Student: What surface does this nanobody cover on its target, a pyrin domain-containing protein from Cyprinidae?

The target sequence is: MAVHEILLDCLDNLDSEELKLFKWHLTQGVKDFPNIPKSKLENTSRCAIVECMIQRYSPDDAGKLTLLILEKMNQMNPAKELREKLGK

The starting binder is: EVQLVESGGGLVQPGGSLTLSCAASGFTISDLRMAWYRQAPGKKRELVAYINPRGFPDYMKSVKGRFTISRDNAKNSVYLQMNSLRAEDTAVYYCAAYDPSTNETYWGQGTLVTVSS

Predicted structure:
């Protein structure tokens, strides 16, 4: 539950263009995380994206994946804030 | 002192409607993400909908188009309008508040919704 709320908050703070880029990284795959097929992310809301990551990877790995994507997007302040919330 | 209190649950027929309310006391919801979760018997608690501080909602696929979340910051309250209810909507519904500044989540004790003929 805590990771779910933290990730929802994180994605809610992305604007529409940032969310598109976030989804794109999910479809391409990041490091040790298999990609999510584009068809599963089409027309998905922030709720659906968070649920998809948690179901596919686990709560902890969804958090790690989100951090990696934010860093690839050069969203360093959001990544720092997220890291602190996940660690506490 | 901090409380979320849900109300409005009850027994309703399939296809019916209910409005759930969640009143916060001991804190102000204006800057918080508010959400409704539900837990059916023998299942994990699951997200239903949330609404951010600016009033923008989001919904899980299972309820989109049937449920509407709203907030009234002046009354320090959040609502869930549930329409076209189905048997699978039977659950205890929980209000939750997430404070991103403190990384804390507050929970209510829940209100039971039973959908049966």
């Amino acid at each position: 539950m805590a990771v779910h709320e933290i990730l929802l908050d994180c994605l809610d703070n992305l604007d529409s263009e940032e969310l598109k880029l976030f989804k794109w990284h999910l479809t391409q795959g990041v490091k040790d995380f298999p990609n999510i097929p584009k068809s599963k992310l089409e027309n998905t809301s922030r709720c659906a994206i968070v649920e998809c990551m948690i179901q596919r990877y686990s709560p902890d790995d969804a958090g790690k994946l989100t951090l990696l994507i934010l860093e690839k997007m050069n969203q360093m302040n959001p990544a720092k804030e997220l890291r602190e919330k996940l660690g506490k | 002192e901090v409380q979320l209190v849900e109300s409005g649950g009850g027994l309703v027929q399939p296809g019916g409607s209910l409005t759930l309310s969640c009143a916060a006391s001991g804190f102000t919801i204006s800057d918080l993400r508010m959400a409704w979760y539900r837990q059916a018997p023998g299942k994990k608690r699951e997200l239903v909908a949330y609404i951010n501080p600016r009033g923008f909602p989001d919904y899980m696929k299972s309820v989109k188009g049937r449920f509407t979340i709203s907030r009234d910051n002046a009354k320090n309250s959040v609502y869930l309008q549930m329409n076209s209810l189905r048997a699978e909507d039977t659950a205890v519904y929980y209000c939750a508040a997430y404070d991103p500044s403190t990384n804390e989540t507050y929970w209510g004790q829940g209100t039971l919704v039973t959908v049966s003929s």

Tutor: It covers an acidic helix bearing target Glu5, Asp9 and Asp12, with hydrophobic Ile6 and Leu8 among them, and a neighbouring patch around Ser45 and Cys47. Numbering runs sequentially along each chain, without an antibody scheme. All structures and binding effects here are computed predictions, not laboratory findings.

Student: The first mutant changes binder arginine 33 to asparagine, alanine 35 to asparagine, aspartate 58 to glutamine and threonine 105 to arginine. Asp58 hydrogen-bonds to target Ser45 and the backbone of Arg46 and Cys47; the others only graze the helix. Is its tag better, worse or tie?

Tutor: Far worse in prediction, with no reliable placement on the target. Disrupting Asp58's bonds may contribute, but no swap is isolated. The start remains the incumbent, our best design so far.

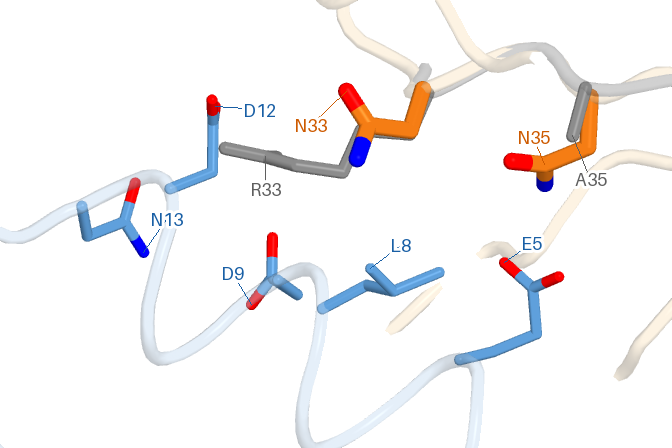
Arginine 33 to asparagine and alanine 35 to asparagine are overlaid on the earlier pose near target Glu5, Leu8 and Asp9, with old side chains gray, new ones orange and target residues blue. In every panel, a dashed line is a polar contact in that particular model; only those that persist from model to model count as bonds in the text.

Student: Evaluate tyrosine 50 to valine, aspartate 58 to asparagine, tyrosine 59 to valine and proline 100 to aspartate. Beyond Asp58's bonds, Tyr50 rests on target Leu8 and Cys47 and hydrogen-bonds to Asp12. Binder Tyr59 skims the Ser45 patch, and Pro100's backbone bonds to target Lys85.

Tutor: A far worse predicted binder, again without a dependable pose. Valine cannot match tyrosine's reach, and aspartate may be repelled by the acidic helix, though the causes are entangled.

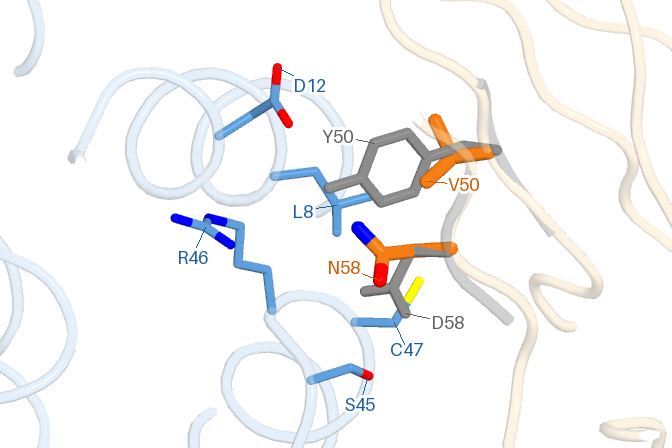
Aspartate 58 to asparagine and tyrosine 50 to valine are overlaid on the earlier pose near target Leu8, Asp12, Ser45 and Cys47.

Student: Take phenylalanine 56 to arginine, serine 101 to arginine, glutamate 104 to arginine and threonine 105 to serine. Thr105 brushes target Glu5; the rest lack steady contacts. Does this enhance binding?

Tutor: Yes, it enhances predicted binding and becomes the incumbent. Arg56, in CDR2, forms a salt bridge with target Asp12 and bonds to its backbone, despite nearby target Arg46. Binder Tyr59 gains a backbone bond to target Ser45. Added positive charge may suit this acidic surface, but no single swap earns the credit.

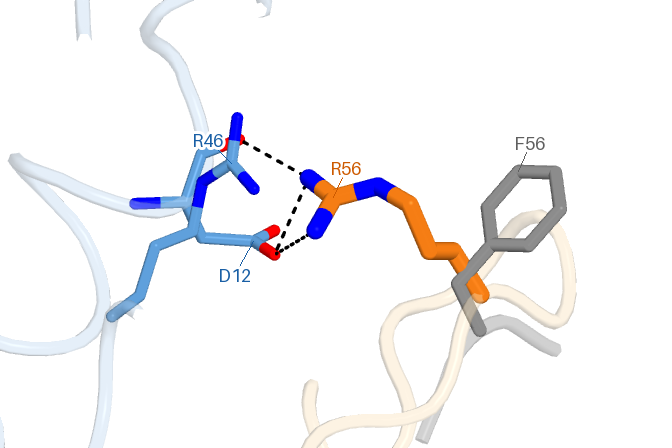
Phenylalanine 56 to arginine is shown with target Asp12 and Arg46.

Student: In CDR3, Pro100 now leans on target Asp9 besides bonding to Lys85. How would you tag proline 100 to lysine?

Tutor: A predicted tie, so the incumbent stays. Lysine keeps the Asp9 contact but loses the backbone bond and forms no salt bridge.

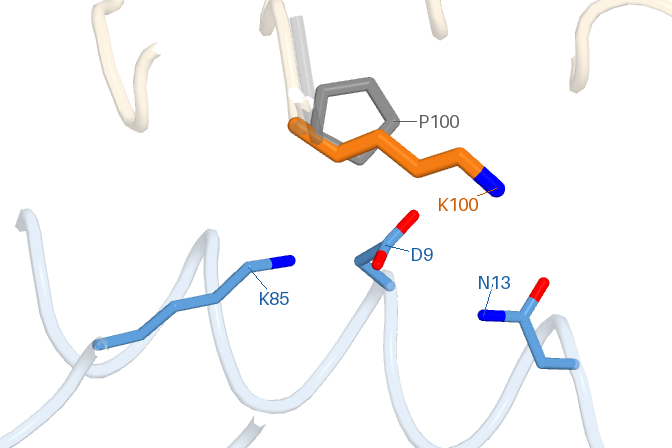
Proline 100 to lysine is shown with target Asp9, Asn13 and Lys85.

Student: Binder Tyr98, also in CDR3, lies across target Glu5, Ile6 and Asp9. Is tyrosine 98 to asparagine better, worse or equivalent?

Tutor: Far worse, the prediction says, with no trustworthy pose. A small polar side chain probably cannot replace the ring's broad contact.

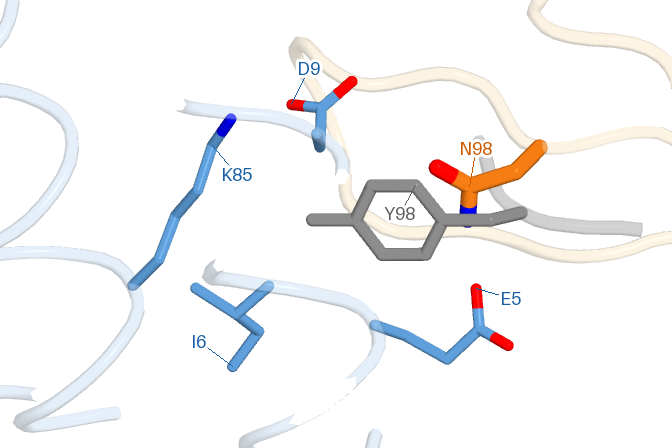
Tyrosine 98 to asparagine is shown with target Glu5, Ile6 and Asp9.

Student: Does proline 100 to leucine, at that contact with target Asp9 and Lys85, enhance binding?

Tutor: No, it greatly reduces predicted binding, and the placement becomes uncertain. Since lysine is tolerated, losing proline's rigidity is an unlikely explanation alone; a branched, greasy side chain may suit this polar spot poorly.

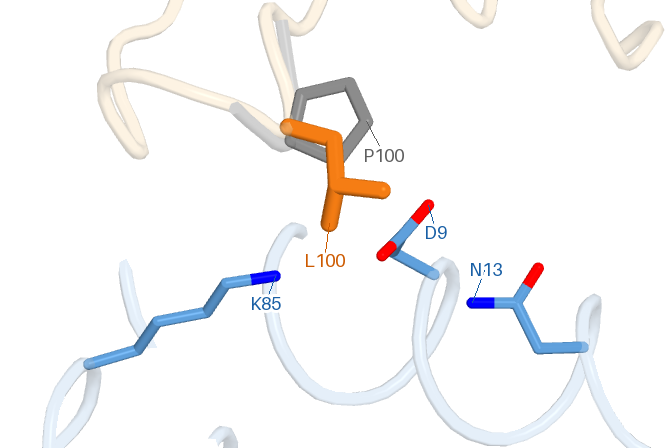
Proline 100 to leucine is overlaid on the earlier pose near target Asp9 and Lys85.

Student: The incumbent's Arg33, in CDR1, pairs with target Glu5, bonds to its backbone and touches Leu8. Which tag fits arginine 33 to histidine?

Tutor: Tie, as computed, so it is not kept. Histidine hydrogen-bonds to target Asp9 and binder Arg54 pairs with target Asp12, while binder Tyr50 loses its hold on Asp12. Gains and losses may cancel.

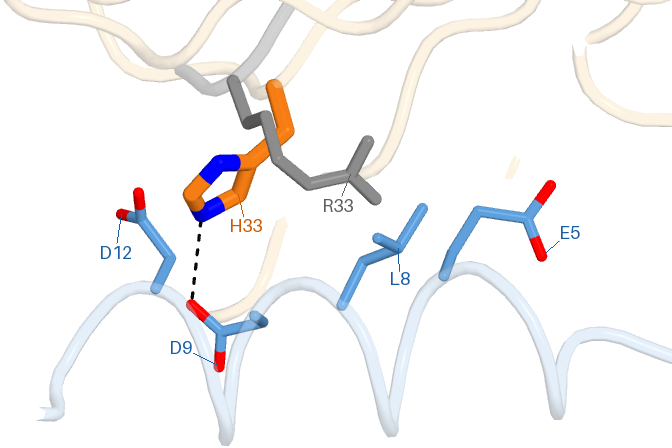
Arginine 33 to histidine is shown with target Glu5, Leu8, Asp9 and Asp12.

Student: Evaluate proline 100 to arginine, again beside target Asp9 and Lys85.

Tutor: A better predicted binder, and the new incumbent. Arg100 forms salt bridges with target Asp9 and Glu81, apparently outweighing its closeness to Lys85 and binder Tyr98's lost contact with target Ile6. Its broad guanidinium group may engage acids that lysine misses.

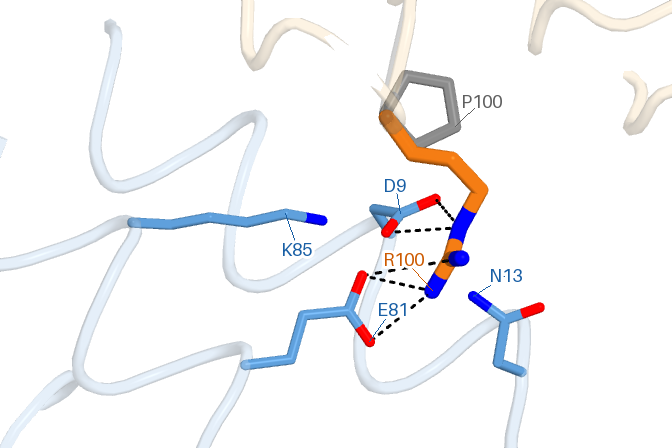
Proline 100 to arginine is shown with target Asp9, Glu81 and Lys85.

Student: Consider asparagine 52 to threonine, arginine 56 to leucine, tyrosine 98 to arginine and arginine 100 to serine. The first two positions bond to target Asp12, and the others both contact Asp9. Is binding enhanced?

Tutor: No, modelled binding is reduced. Thr52 and Leu56 make no steady contact, and Ser100 lacks the salt bridges. New bridges from binder Arg98 and Arg33 seemingly cannot compensate.

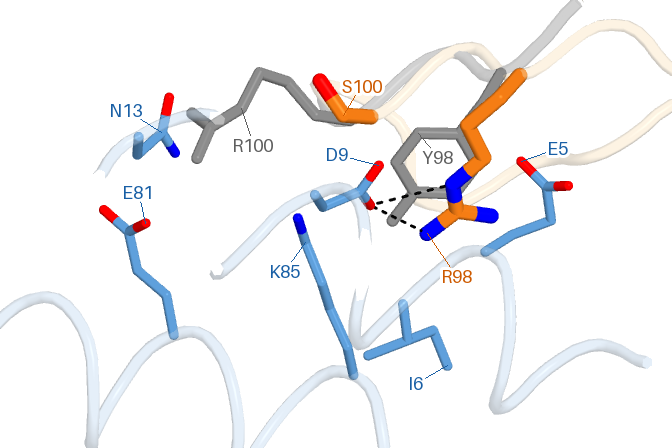
Tyrosine 98 to arginine and arginine 100 to serine are shown with target Glu5, Asp9, Glu81 and Lys85.

Student: Binder Arg33 still holds target Glu5 and touches Leu8. Tag arginine 33 to leucine: better, worse or tie?

Tutor: Better in prediction, so this mutant becomes the incumbent. Leu33 settles against target Leu8 and Asp9, and binder Tyr98 regains target Ile6, though Arg100 lets go of target Glu81. Nonpolar packing seems worth more here than a salt bridge, which is costly to strip of water.

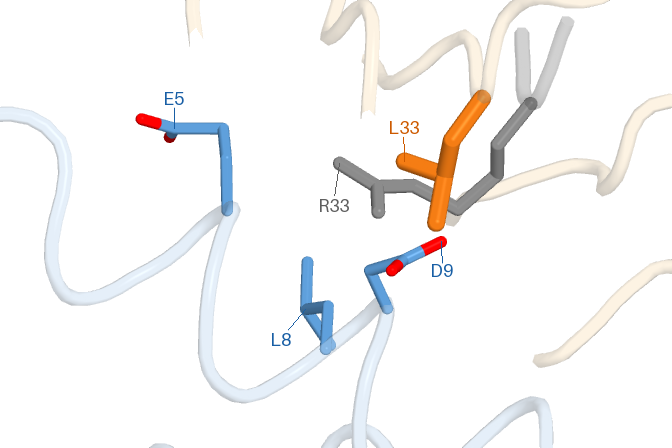
Arginine 33 to leucine is shown with target Glu5, Leu8 and Asp9.

Student: Binder Asp31, in CDR1, has no lasting target contact. How do you evaluate aspartate 31 to serine?

Tutor: Equivalent in predicted binding, and not kept. Serine makes no steady contact either.

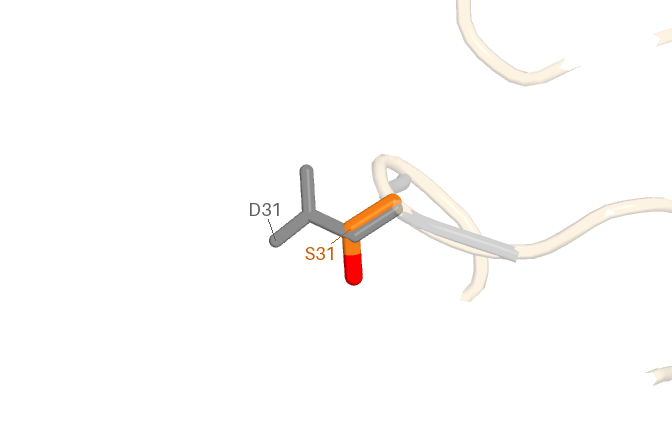
Aspartate 31 to serine is shown with no target residue close enough to draw.

Student: Combine isoleucine 29 to valine, leucine 33 to arginine, arginine 56 to leucine and arginine 100 to proline. Ile29 has no steady partner, Leu33 touches target Leu8 and Asp9, and both arginines now pair with target Asp12, Arg100 also with Asp9. Does binding improve?

Tutor: No, predicted binding falls sharply. Arg33 bridges to target Glu5 and Asp9, but positions 56 and 100 lose their salt bridges. Undoing two favourable swaps probably explains much of the drop.

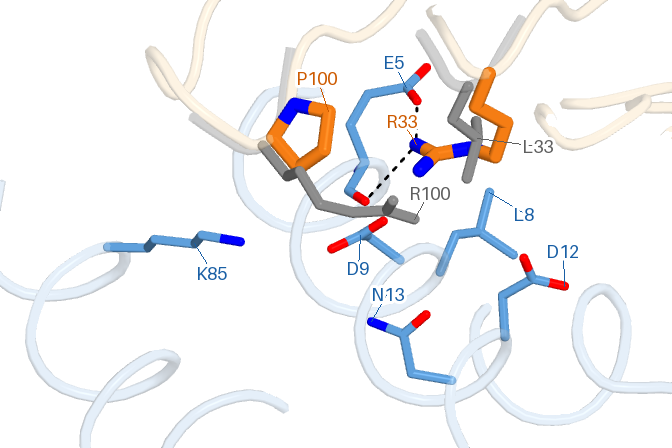
Leucine 33 to arginine and arginine 100 to proline are shown with target Glu5, Leu8, Asp9 and Asp12.

Student: Tag tyrosine 50 to phenylalanine, asparagine 52 to serine, aspartate 58 to glutamate and serine 105 to isoleucine. Tyr50 and Asn52 hydrogen-bond to target Asp12, Asp58 to the target's Ser45 patch, and Ser105 now to target Glu5.

Tutor: Far worse, as modelled, with no convincing pose. Even conservative swaps remove a hydroxyl or alter reach, so several hydrogen bonds may fail together.

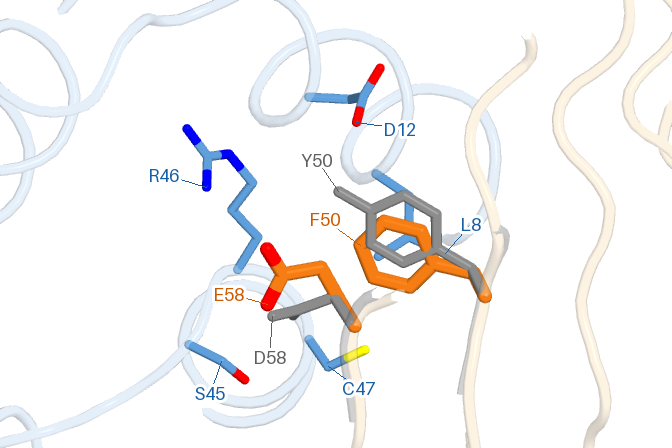
Tyrosine 50 to phenylalanine and aspartate 58 to glutamate are overlaid on the earlier pose near target Asp12, Ser45 and Cys47.

Student: Evaluate tyrosine 98 to leucine, where the ring spans target Glu5, Ile6 and Asp9.

Tutor: A worse predicted binder. Leucine touches target Met1 and Glu5 instead, while binder Leu33 slips from target Leu8 and Asp9 to Asp12. The ring may keep the binder aligned along the helix.

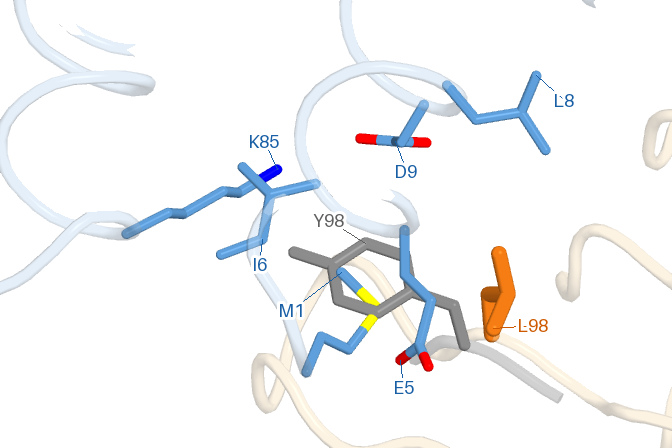
Tyrosine 98 to leucine is shown with target Met1, Glu5, Ile6 and Asp9.

Student: Binder Arg56 pairs with target Asp12, near target Arg46. Does arginine 56 to glutamine enhance binding?

Tutor: No, predicted binding is about the same, so arginine stays. Glutamine has no steady contact; perhaps relief from Arg46's repulsion offsets the lost bridge.

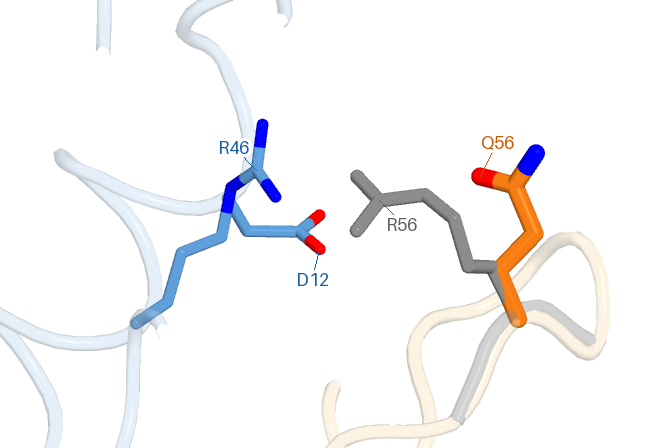
Arginine 56 to glutamine is shown with target Asp12 and Arg46.

Student: What tag goes on isoleucine 29 to valine alone, at a CDR1 position without steady target contact?

Tutor: A computed tie, leaving the incumbent in place. Valine also stays off the interface, so it is unlikely to explain the earlier combined mutant's drop.

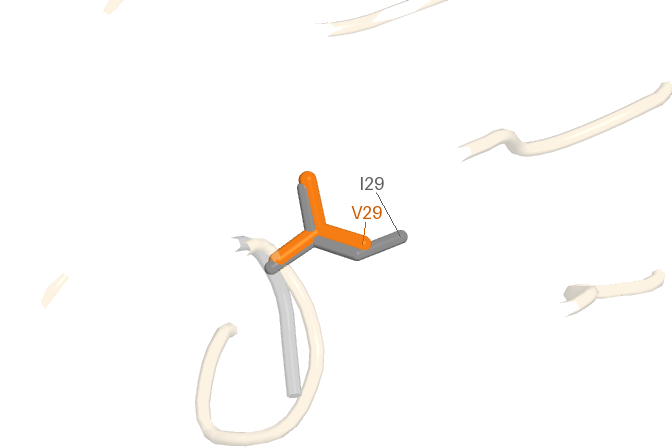
Isoleucine 29 to valine is shown with no target residue close enough to draw.

Student: Which design is best overall?

Tutor: The incumbent, whose sequence is: EVQLVESGGGLVQPGGSLTLSCAASGFTISDLLMAWYRQAPGKKRELVAYINPRGRPDYMKSVKGRFTISRDNAKNSVYLQMNSLRAEDTAVYYCAAYDRRTNRSYWGQGTLVTVSS

It carries Leu33, Arg56, Arg100, Arg101, Arg104 and Ser105. It is predicted to bind far better than the start, with a confidently modelled interface.

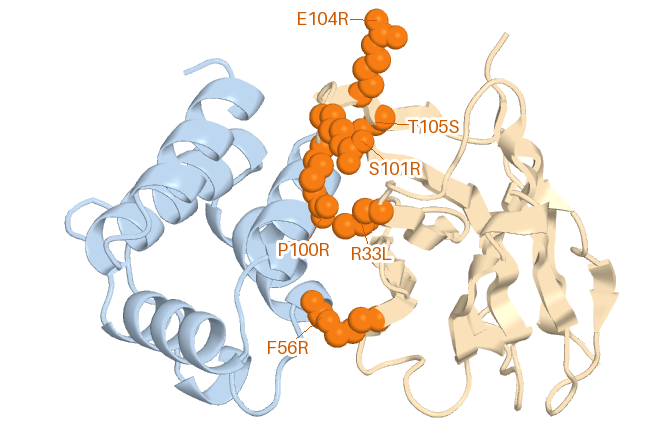
The final complex shows the target in pale blue and the binder in pale orange, with side chains that differ from the start as orange spheres.

Student: What does this target want from a binder?

Tutor: Along its acidic helix, the predictions favor tyrosine at binder position 98, nonpolar leucine at 33 and arginine at 100 to pair with the acids. Single swaps support each. They also favor keeping binder Tyr50 and Asn52 on target Asp12, and binder Asp58 on the Ser45 patch, though that evidence comes from combined swaps. Framework Tyr37, Leu47 and Met60 add contacts but are untested, while positions 29, 31 and 56 tolerate the single swaps tried.

Avoid smaller side chains at 98, leucine at 100 and disturbing several CDR2 hydrogen bonds at once. Nor should you assume every salt bridge helps: on this surface, the predicted value of a positive charge depends on where it sits.